# Side-chain changes in a minibinder directed at YoeB

The starting design was a 91-residue minibinder that rested its third and fourth helices against the putative mRNA interferase YoeB from Bacteroidota. All structures and binding effects described here were predicted computationally, and none was measured.

Target sequence: MIYDIITTSIADMHIEKLRKSGDKLALKRLDRIRGELKEHPETGFGSPSRKKHNLSGCWSREITDKHRLLYTIDNETATVTVISAYGHYDDK

Starting design: QSLVDYVSKEDVEELIKMAKENGSKKLEELFKEILENLKEAEKKPDKSELEVMILNLFIKSLPYIKGYDPEFVKKLKRVADRYILKAIEMQ

Predicted starting complex, target first:
């Protein structure tokens, strides 16, 4: 199945923050992940895993050691929704 | 503060109205379910299960908004993004 990708306004802001910061590695990895989300959203780069608790129903992939991609997969509409792409919640 | 404080019943009622005006039975159904969960959350001291259900319903609604009136698209995104952002912050 081929998935359409949509983004939240939060994800749009996060991607713009990555561009402005000049984090070329994060942008390169994000581009690779975007290609995988279209074809196999549950597997591939960045150790895809399901989230728990408040974010159950979401998936996470590592972009870099500082940034995670949070997304959902809707098979009814063949759509992946990218929710966030900046930072992660365990970062101390 | 509870996550349900970041969405009002009035905002969801407006989304239901806009879904009807745009002829989207699917979005109308999803928003009505959100409204029912908000009303139920008012009755419970532990809202956590209902807050997750509302989050998932907002996220599920986003793929369906394609092609509708721009004001409706903007309203849904604003309401849903506020709730989603807060859910992420509270993680």
């Amino acid at each position: 199945m081929i998935y359409d990708i949509i983004t939240t306004s939060i994800a749009d802001m996060h991607i713009e923050k990555l561009r402005k910061s000049g984090d070329k590695l994060a942008l390169k990895r994000l581009d690779r992940i975007r290609g995988e989300l279209k074809e196999h959203p549950e597997t591939g780069f960045g150790s895809p895993s399901r989230k728990k608790h408040n974010l159950s129903g979401c998936w996470s992939r590592e972009i870099t050691d500082k940034h995670r991609l949070l997304y959902t997969i809707d098979n009814e509409t063949a759509t992946v929704t990218v929710i966030s792409a900046y930072g992660h919640y365990d970062d101390k | 503060q509870s996550l349900v404080d970041y969405v009002s019943k009035e905002d969801v009622e407006e989304l239901i109205k806009m879904a009807k005006e745009n002829g989207s039975k699917k979005l109308e159904e999803l928003f009505k379910e959100i409204l029912e969960n908000l009303k139920e959350a008012e009755k419970k001291p532990d809202k956590s299960e209902l807050e997750v259900m509302i989050l998932n319903l907002f996220i599920k609604s986003l793929p369906y908004i394609k092609g509708y009136d721009p004001e409706f698209v903007k309203k849904l995104k604003r309401v849903a993004d506020r709730y989603i952002l807060k859910a992420i912050e509270m993680q």

On binder helix 3, Ile59 lay against the target's strand residues Thr72 and Ile83, and Pro63 against its Ile6, Thr77 and Thr79. Binder Val52 met target Asn54, while binder Lys60 formed salt bridges with target Asp74 and Glu76. On helix 4, Asp81 hydrogen-bonded to target Ser9, Ile84 and Leu85 covered target Ile10, and Ile88 met target Leu70 and Tyr89. Each change was made on the best design so far and compared with it.

## Q91N

Shortening the binder's terminal glutamine with Q91N left predicted binding essentially unchanged, and the starting design was retained. Gln91 had touched target Leu55 and Tyr89, whereas asparagine reached only Leu55. The contact from this position to Tyr89 therefore seemed to contribute little.

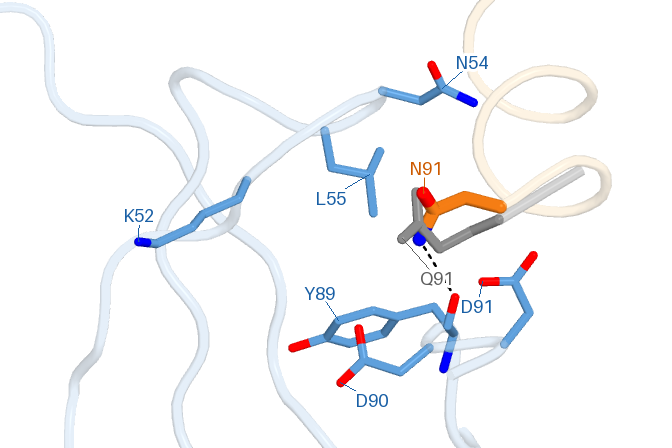
Q91N near target Leu55 and Tyr89, with the old side chain in gray, the new one in orange and target residues in blue. Here and below, any dashes link polar atoms that lie close in one sampled model; the discussion ignores those that don't recur across predictions.

## L62M

The L62M design was inferior by the score and was set aside. On helix 3, Leu62 had only grazed target Ile6, Thr8 and Thr81; methionine brushed Ile6 and Thr81 alone. Such faint contacts did not clearly explain the decline.

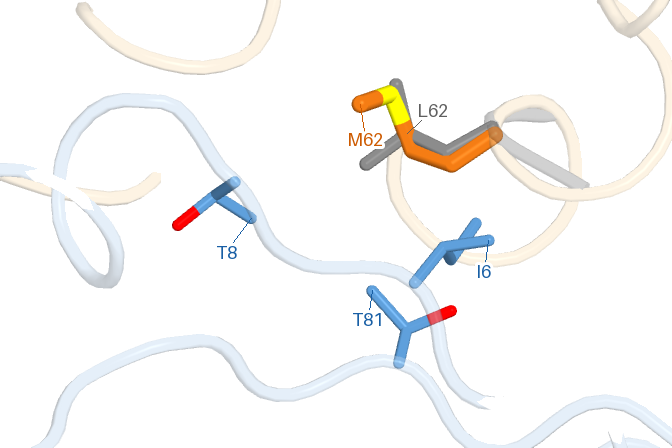
L62M beside target Ile6, Thr8 and Thr81.

## L85Q

Predicted binding was greatly improved by L85Q, which was carried forward. Both side chains at this helix 4 position lay against target Ile10, so the contacts did not account for the gain. Possibly glutamine suited a partly exposed site, keeping its methylene groups on the isoleucine while offering its amide to water.

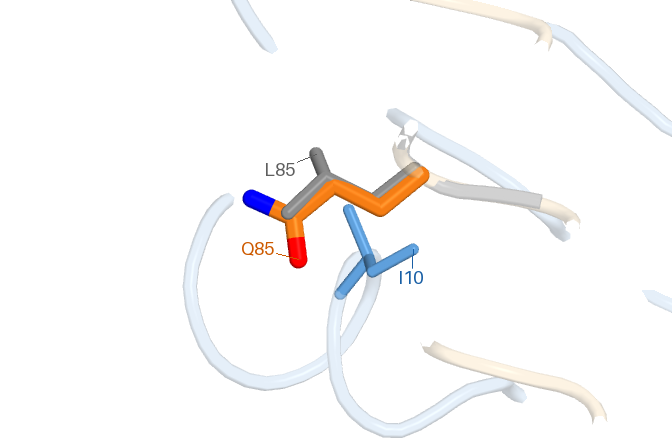
L85Q next to target Ile10.

## I59Y

With I59Y, predicted binding was sharply reduced relative to the L85Q design. Tyrosine kept the isoleucine's contacts with target Thr72 and Ile83 and added Cys58. Among other shifts, binder Val52 left target Asn54 and binder Pro63 left target Ile6, suggesting that the large ring disturbed the seating of helix 3.

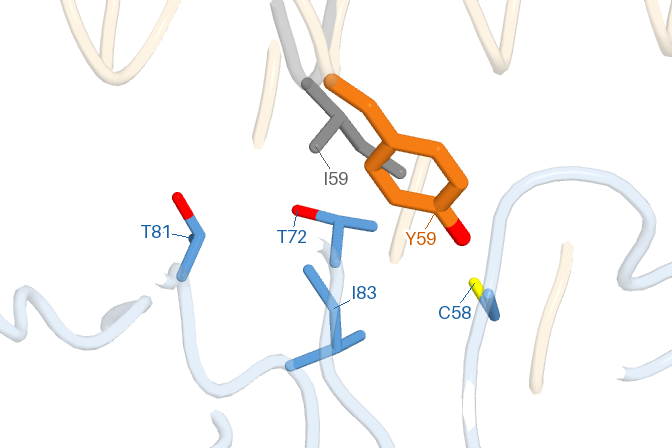
I59Y among target Cys58, Thr72 and Ile83.

## N56H

N56H, on helix 3, gave a design far inferior by the score. Histidine preserved the asparagine's hydrogen bond to the backbone of target Ser56 and also pressed against that residue. No lost contact explained the result, although the ring may have fitted this loop less comfortably than a small amide.

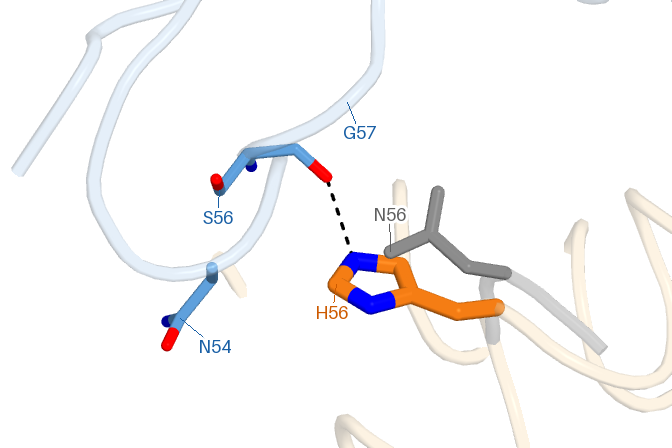
N56H by the target loop containing Asn54, Ser56 and Gly57.

## Q91W

Placing tryptophan at the binder's terminus, Q91W, reduced predicted binding. The side chain exchanged target Leu55 and Tyr89 for Asn54, and binder Asn56 lost its hydrogen bond to target Ser56. The indole was perhaps too bulky for the glutamine's site, and new salt bridges elsewhere did not compensate.

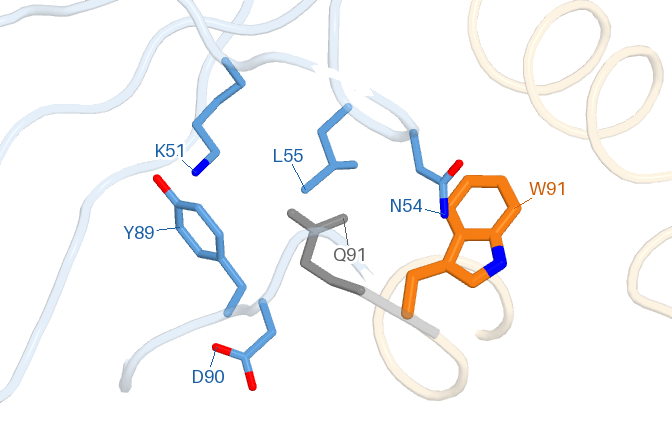
Q91W with target Asn54, Leu55 and Tyr89.

## A87L

A87L was markedly inferior by the score. On helix 4, alanine had scarcely reached target Leu55, whereas leucine engaged both Asn54 and Leu55. However, binder Ile88 parted from target Tyr89 and binder Lys60 from target Glu76, so the added bulk probably displaced existing interactions.

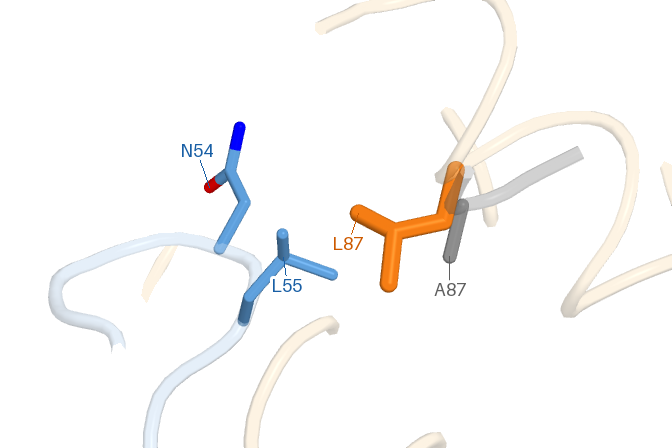
A87L facing target Asn54 and Leu55.

## I59Q

A large reduction in predicted binding followed I59Q. Glutamine still met target Thr72 and Ile83, but despite gains elsewhere, binder Asn56, Pro63 and Ile88 lost contacts with target Ser56, Ile6 and Tyr89, respectively. Together with the tyrosine result, this suggested that the strand surface preferred a compact, nonpolar side chain.

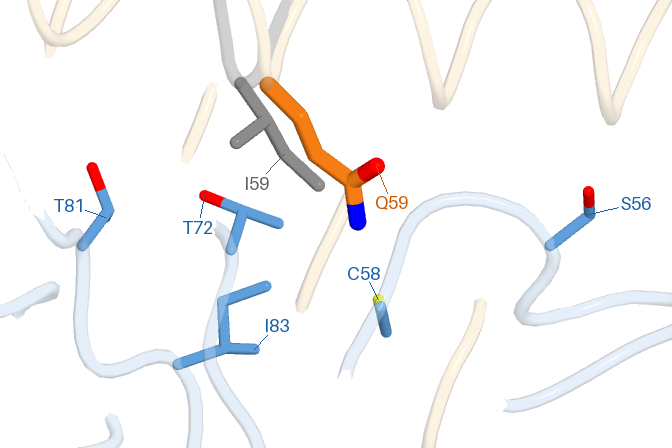
I59Q over target Thr72, Thr81 and Ile83.

## I88K

The I88K design was far inferior by the score to the best design so far. Isoleucine had rested on target Leu70 and Tyr89; lysine left both and touched target Ser84 instead. A flexible, charged side chain was evidently a poor substitute on this hydrophobic patch.

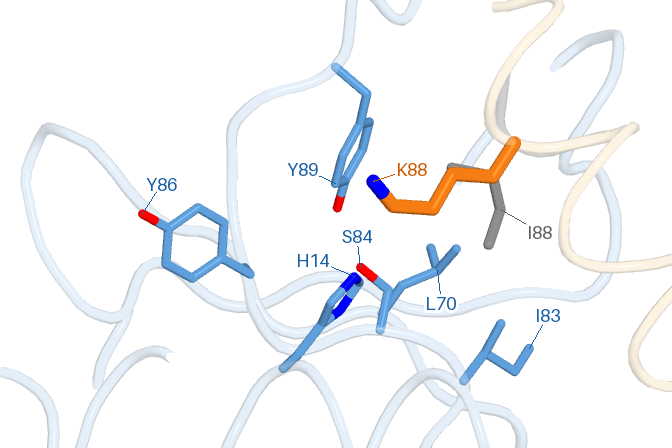
I88K amid target Leu70, Ser84 and Tyr89.

## L55I

L55I strongly reduced predicted binding. Binder Leu55, on helix 3, had lain against the target's own Leu55, whereas isoleucine met target Asn54. The neighbouring binder Asn56 also lost its hydrogen bond to target Ser56. Since the isomers share size and hydrophobicity, branching nearer the backbone was the likely difficulty.

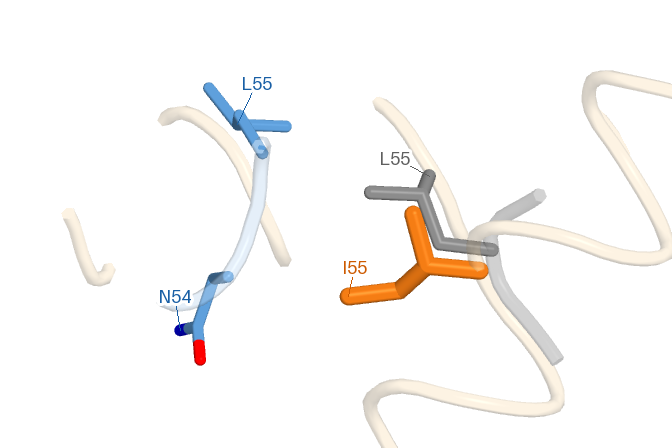
L55I opposite target Asn54 and Leu55.

## V52L

By the score, V52L was much inferior. Leucine touched target Asn54 as valine had, but binder Pro63 lost target Ile6 and binder Ile88 lost target Leu70. Although other contacts formed, the longer side chain on helix 3 may have nudged the binder away from these hydrophobic residues.

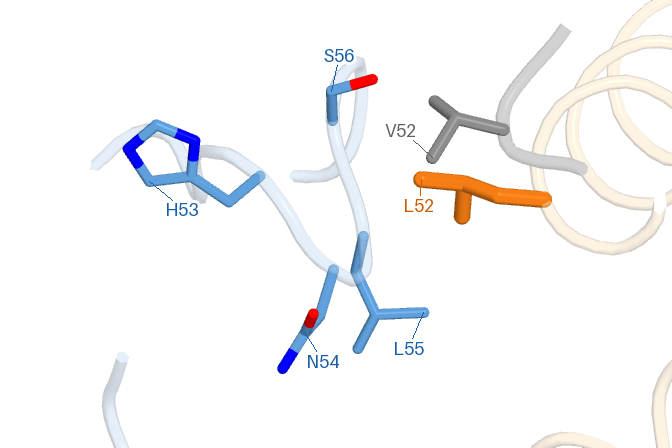
V52L alongside target His53, Asn54 and Ser56.

## P63Q

P63Q improved predicted binding, making L85Q + P63Q the best design so far. Proline had touched target Ile6, Thr77 and Thr79. Glutamine lay against target Ile6, Asp74 and Thr79 and hydrogen-bonded to Asp74 and Thr77, which a proline side chain cannot do. These bonds, with a salt bridge from binder Lys60 to target Asp74, plausibly outweighed the contacts that binder Tyr64 lost with target Glu76 and Thr77.

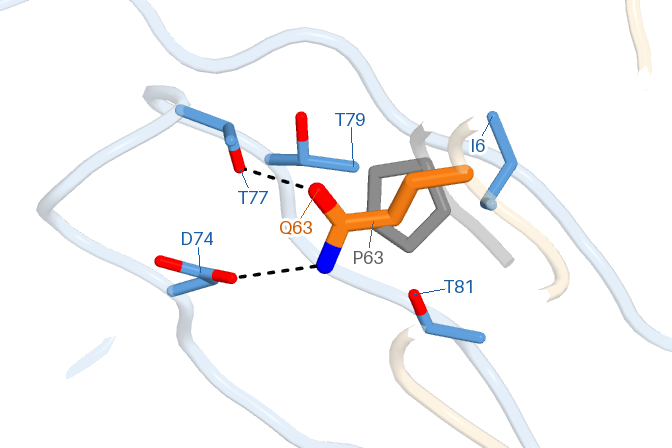
P63Q with target Ile6, Asp74, Thr77 and Thr79.

## D81F

The design carrying D81F was far inferior by the score. Binder Asp81 had hydrogen-bonded to target Ser9, but with phenylalanine the complex could not be modelled reliably, leaving no new contacts to interpret. A large nonpolar ring may have been hard to accommodate beside this target helix.

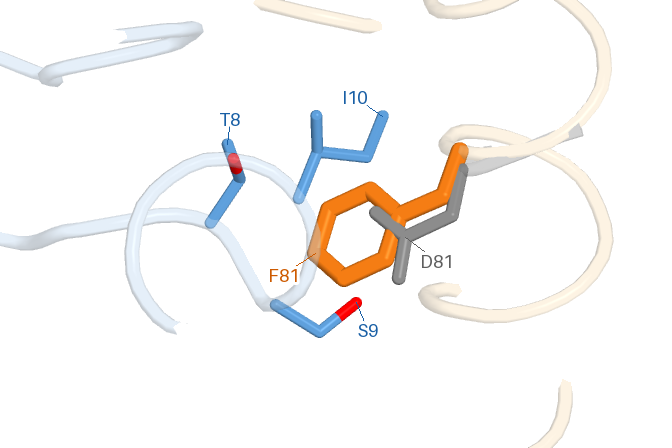
D81F near target Thr8, Ser9 and Ile10.

## V52L revisited

Applied to L85Q + P63Q, V52L again greatly reduced predicted binding. Valine here touched target Asn54 and Ser56, while leucine kept only Ser56. Binder Leu55 and Asn56 also lost their contacts with that target loop. In both backgrounds, the extra carbon appeared to unsettle interactions beyond its own position.

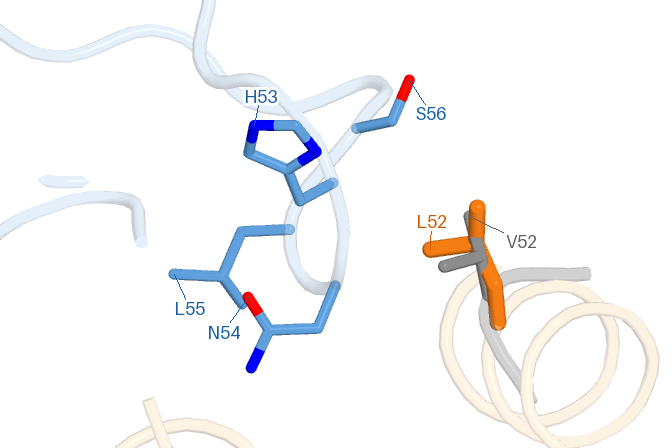
V52L against target Asn54, Leu55 and Ser56.

## Q91E

Predicted binding was about the same with Q91E, which was not carried forward. Glutamate retained the contacts with target Leu55 and Tyr89 and formed a salt bridge with target Lys51, but it also approached the negatively charged target Asp90. Attraction and repulsion may have roughly cancelled.

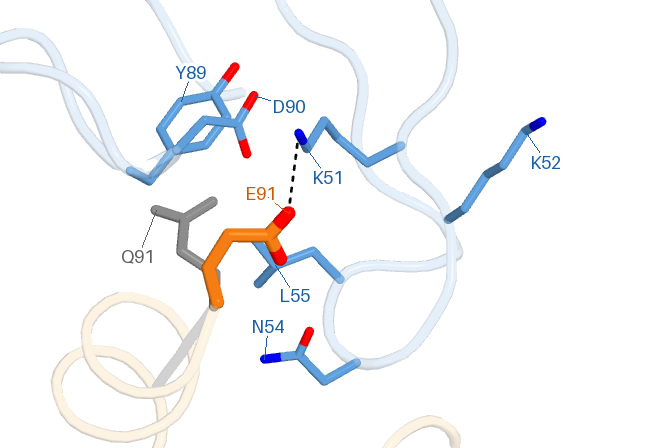
Q91E among target Lys51, Leu55, Tyr89 and Asp90.

## L62Y

L62Y was superior by the score and was kept. Leucine had only skimmed target Ile6 and Thr8, whereas tyrosine lay against Thr8 and hydrogen-bonded to the backbone of target Ser9. Its ring and hydroxyl probably supplied a fit that neither leucine nor methionine could. The gain came even though binder Lys60 lost its salt bridges to target Asp74 and Glu76, and binder Asp81 its hydrogen bond to target Ser9.

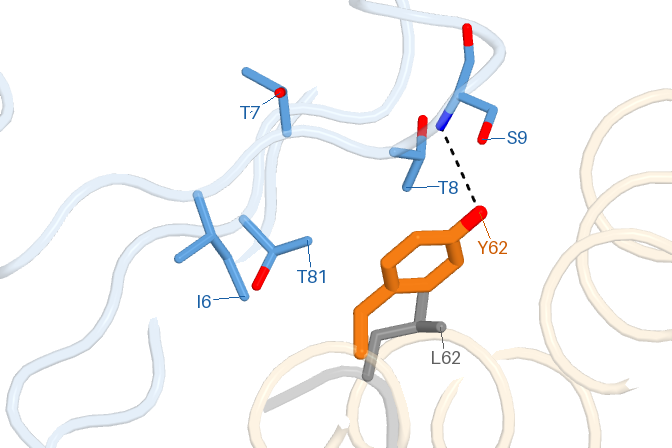
L62Y beside target Ile6, Thr8 and Ser9.

## The resulting design

The best design overall was L85Q + P63Q + L62Y. It was far superior to the starting design by the score, and its interface was predicted with confidence.

Final sequence: QSLVDYVSKEDVEELIKMAKENGSKKLEELFKEILENLKEAEKKPDKSELEVMILNLFIKSYQYIKGYDPEFVKKLKRVADRYIQKAIEMQ

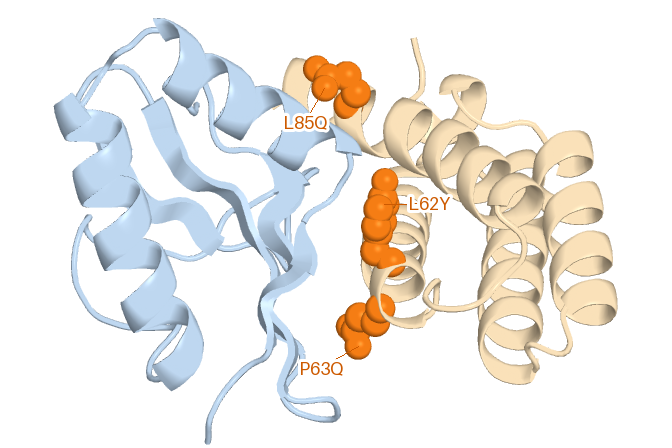
The whole complex, with the target in pale blue, the binder in pale orange and the side chains of L85Q + P63Q + L62Y as orange spheres.

## What the target asked of a binder

The predictions favored closely fitted aliphatic side chains at the heart of the interface: binder Ile59 on target Thr72, Thr81 and Ile83, and binder Ile88 on target Leu70 and Tyr89. Along the target loop from Asn54 to Ser56, they preferred binder Val52, Leu55, Asn56 and Ala87 to the larger or differently branched replacements tried.

Around this centre, they favored uncharged polar side chains that could also pack. Binder Tyr62 reached target Thr8 and the Ser9 backbone, binder Gln63 hydrogen-bonded to target Asp74 and Thr77, and binder Gln85 lay on target Ile10. The binder's terminal position accepted glutamine, asparagine or glutamate about equally.

The predictions disfavored added bulk at binder positions 52, 56 and 87, the aromatic residues tried at 59, 81 and 91, and glutamine at 59 or lysine at 88. Extra salt bridges were a poor guide, since they appeared in several designs with reduced predicted binding. The favored course was to preserve the hydrophobic fit and add polar groups at its margins.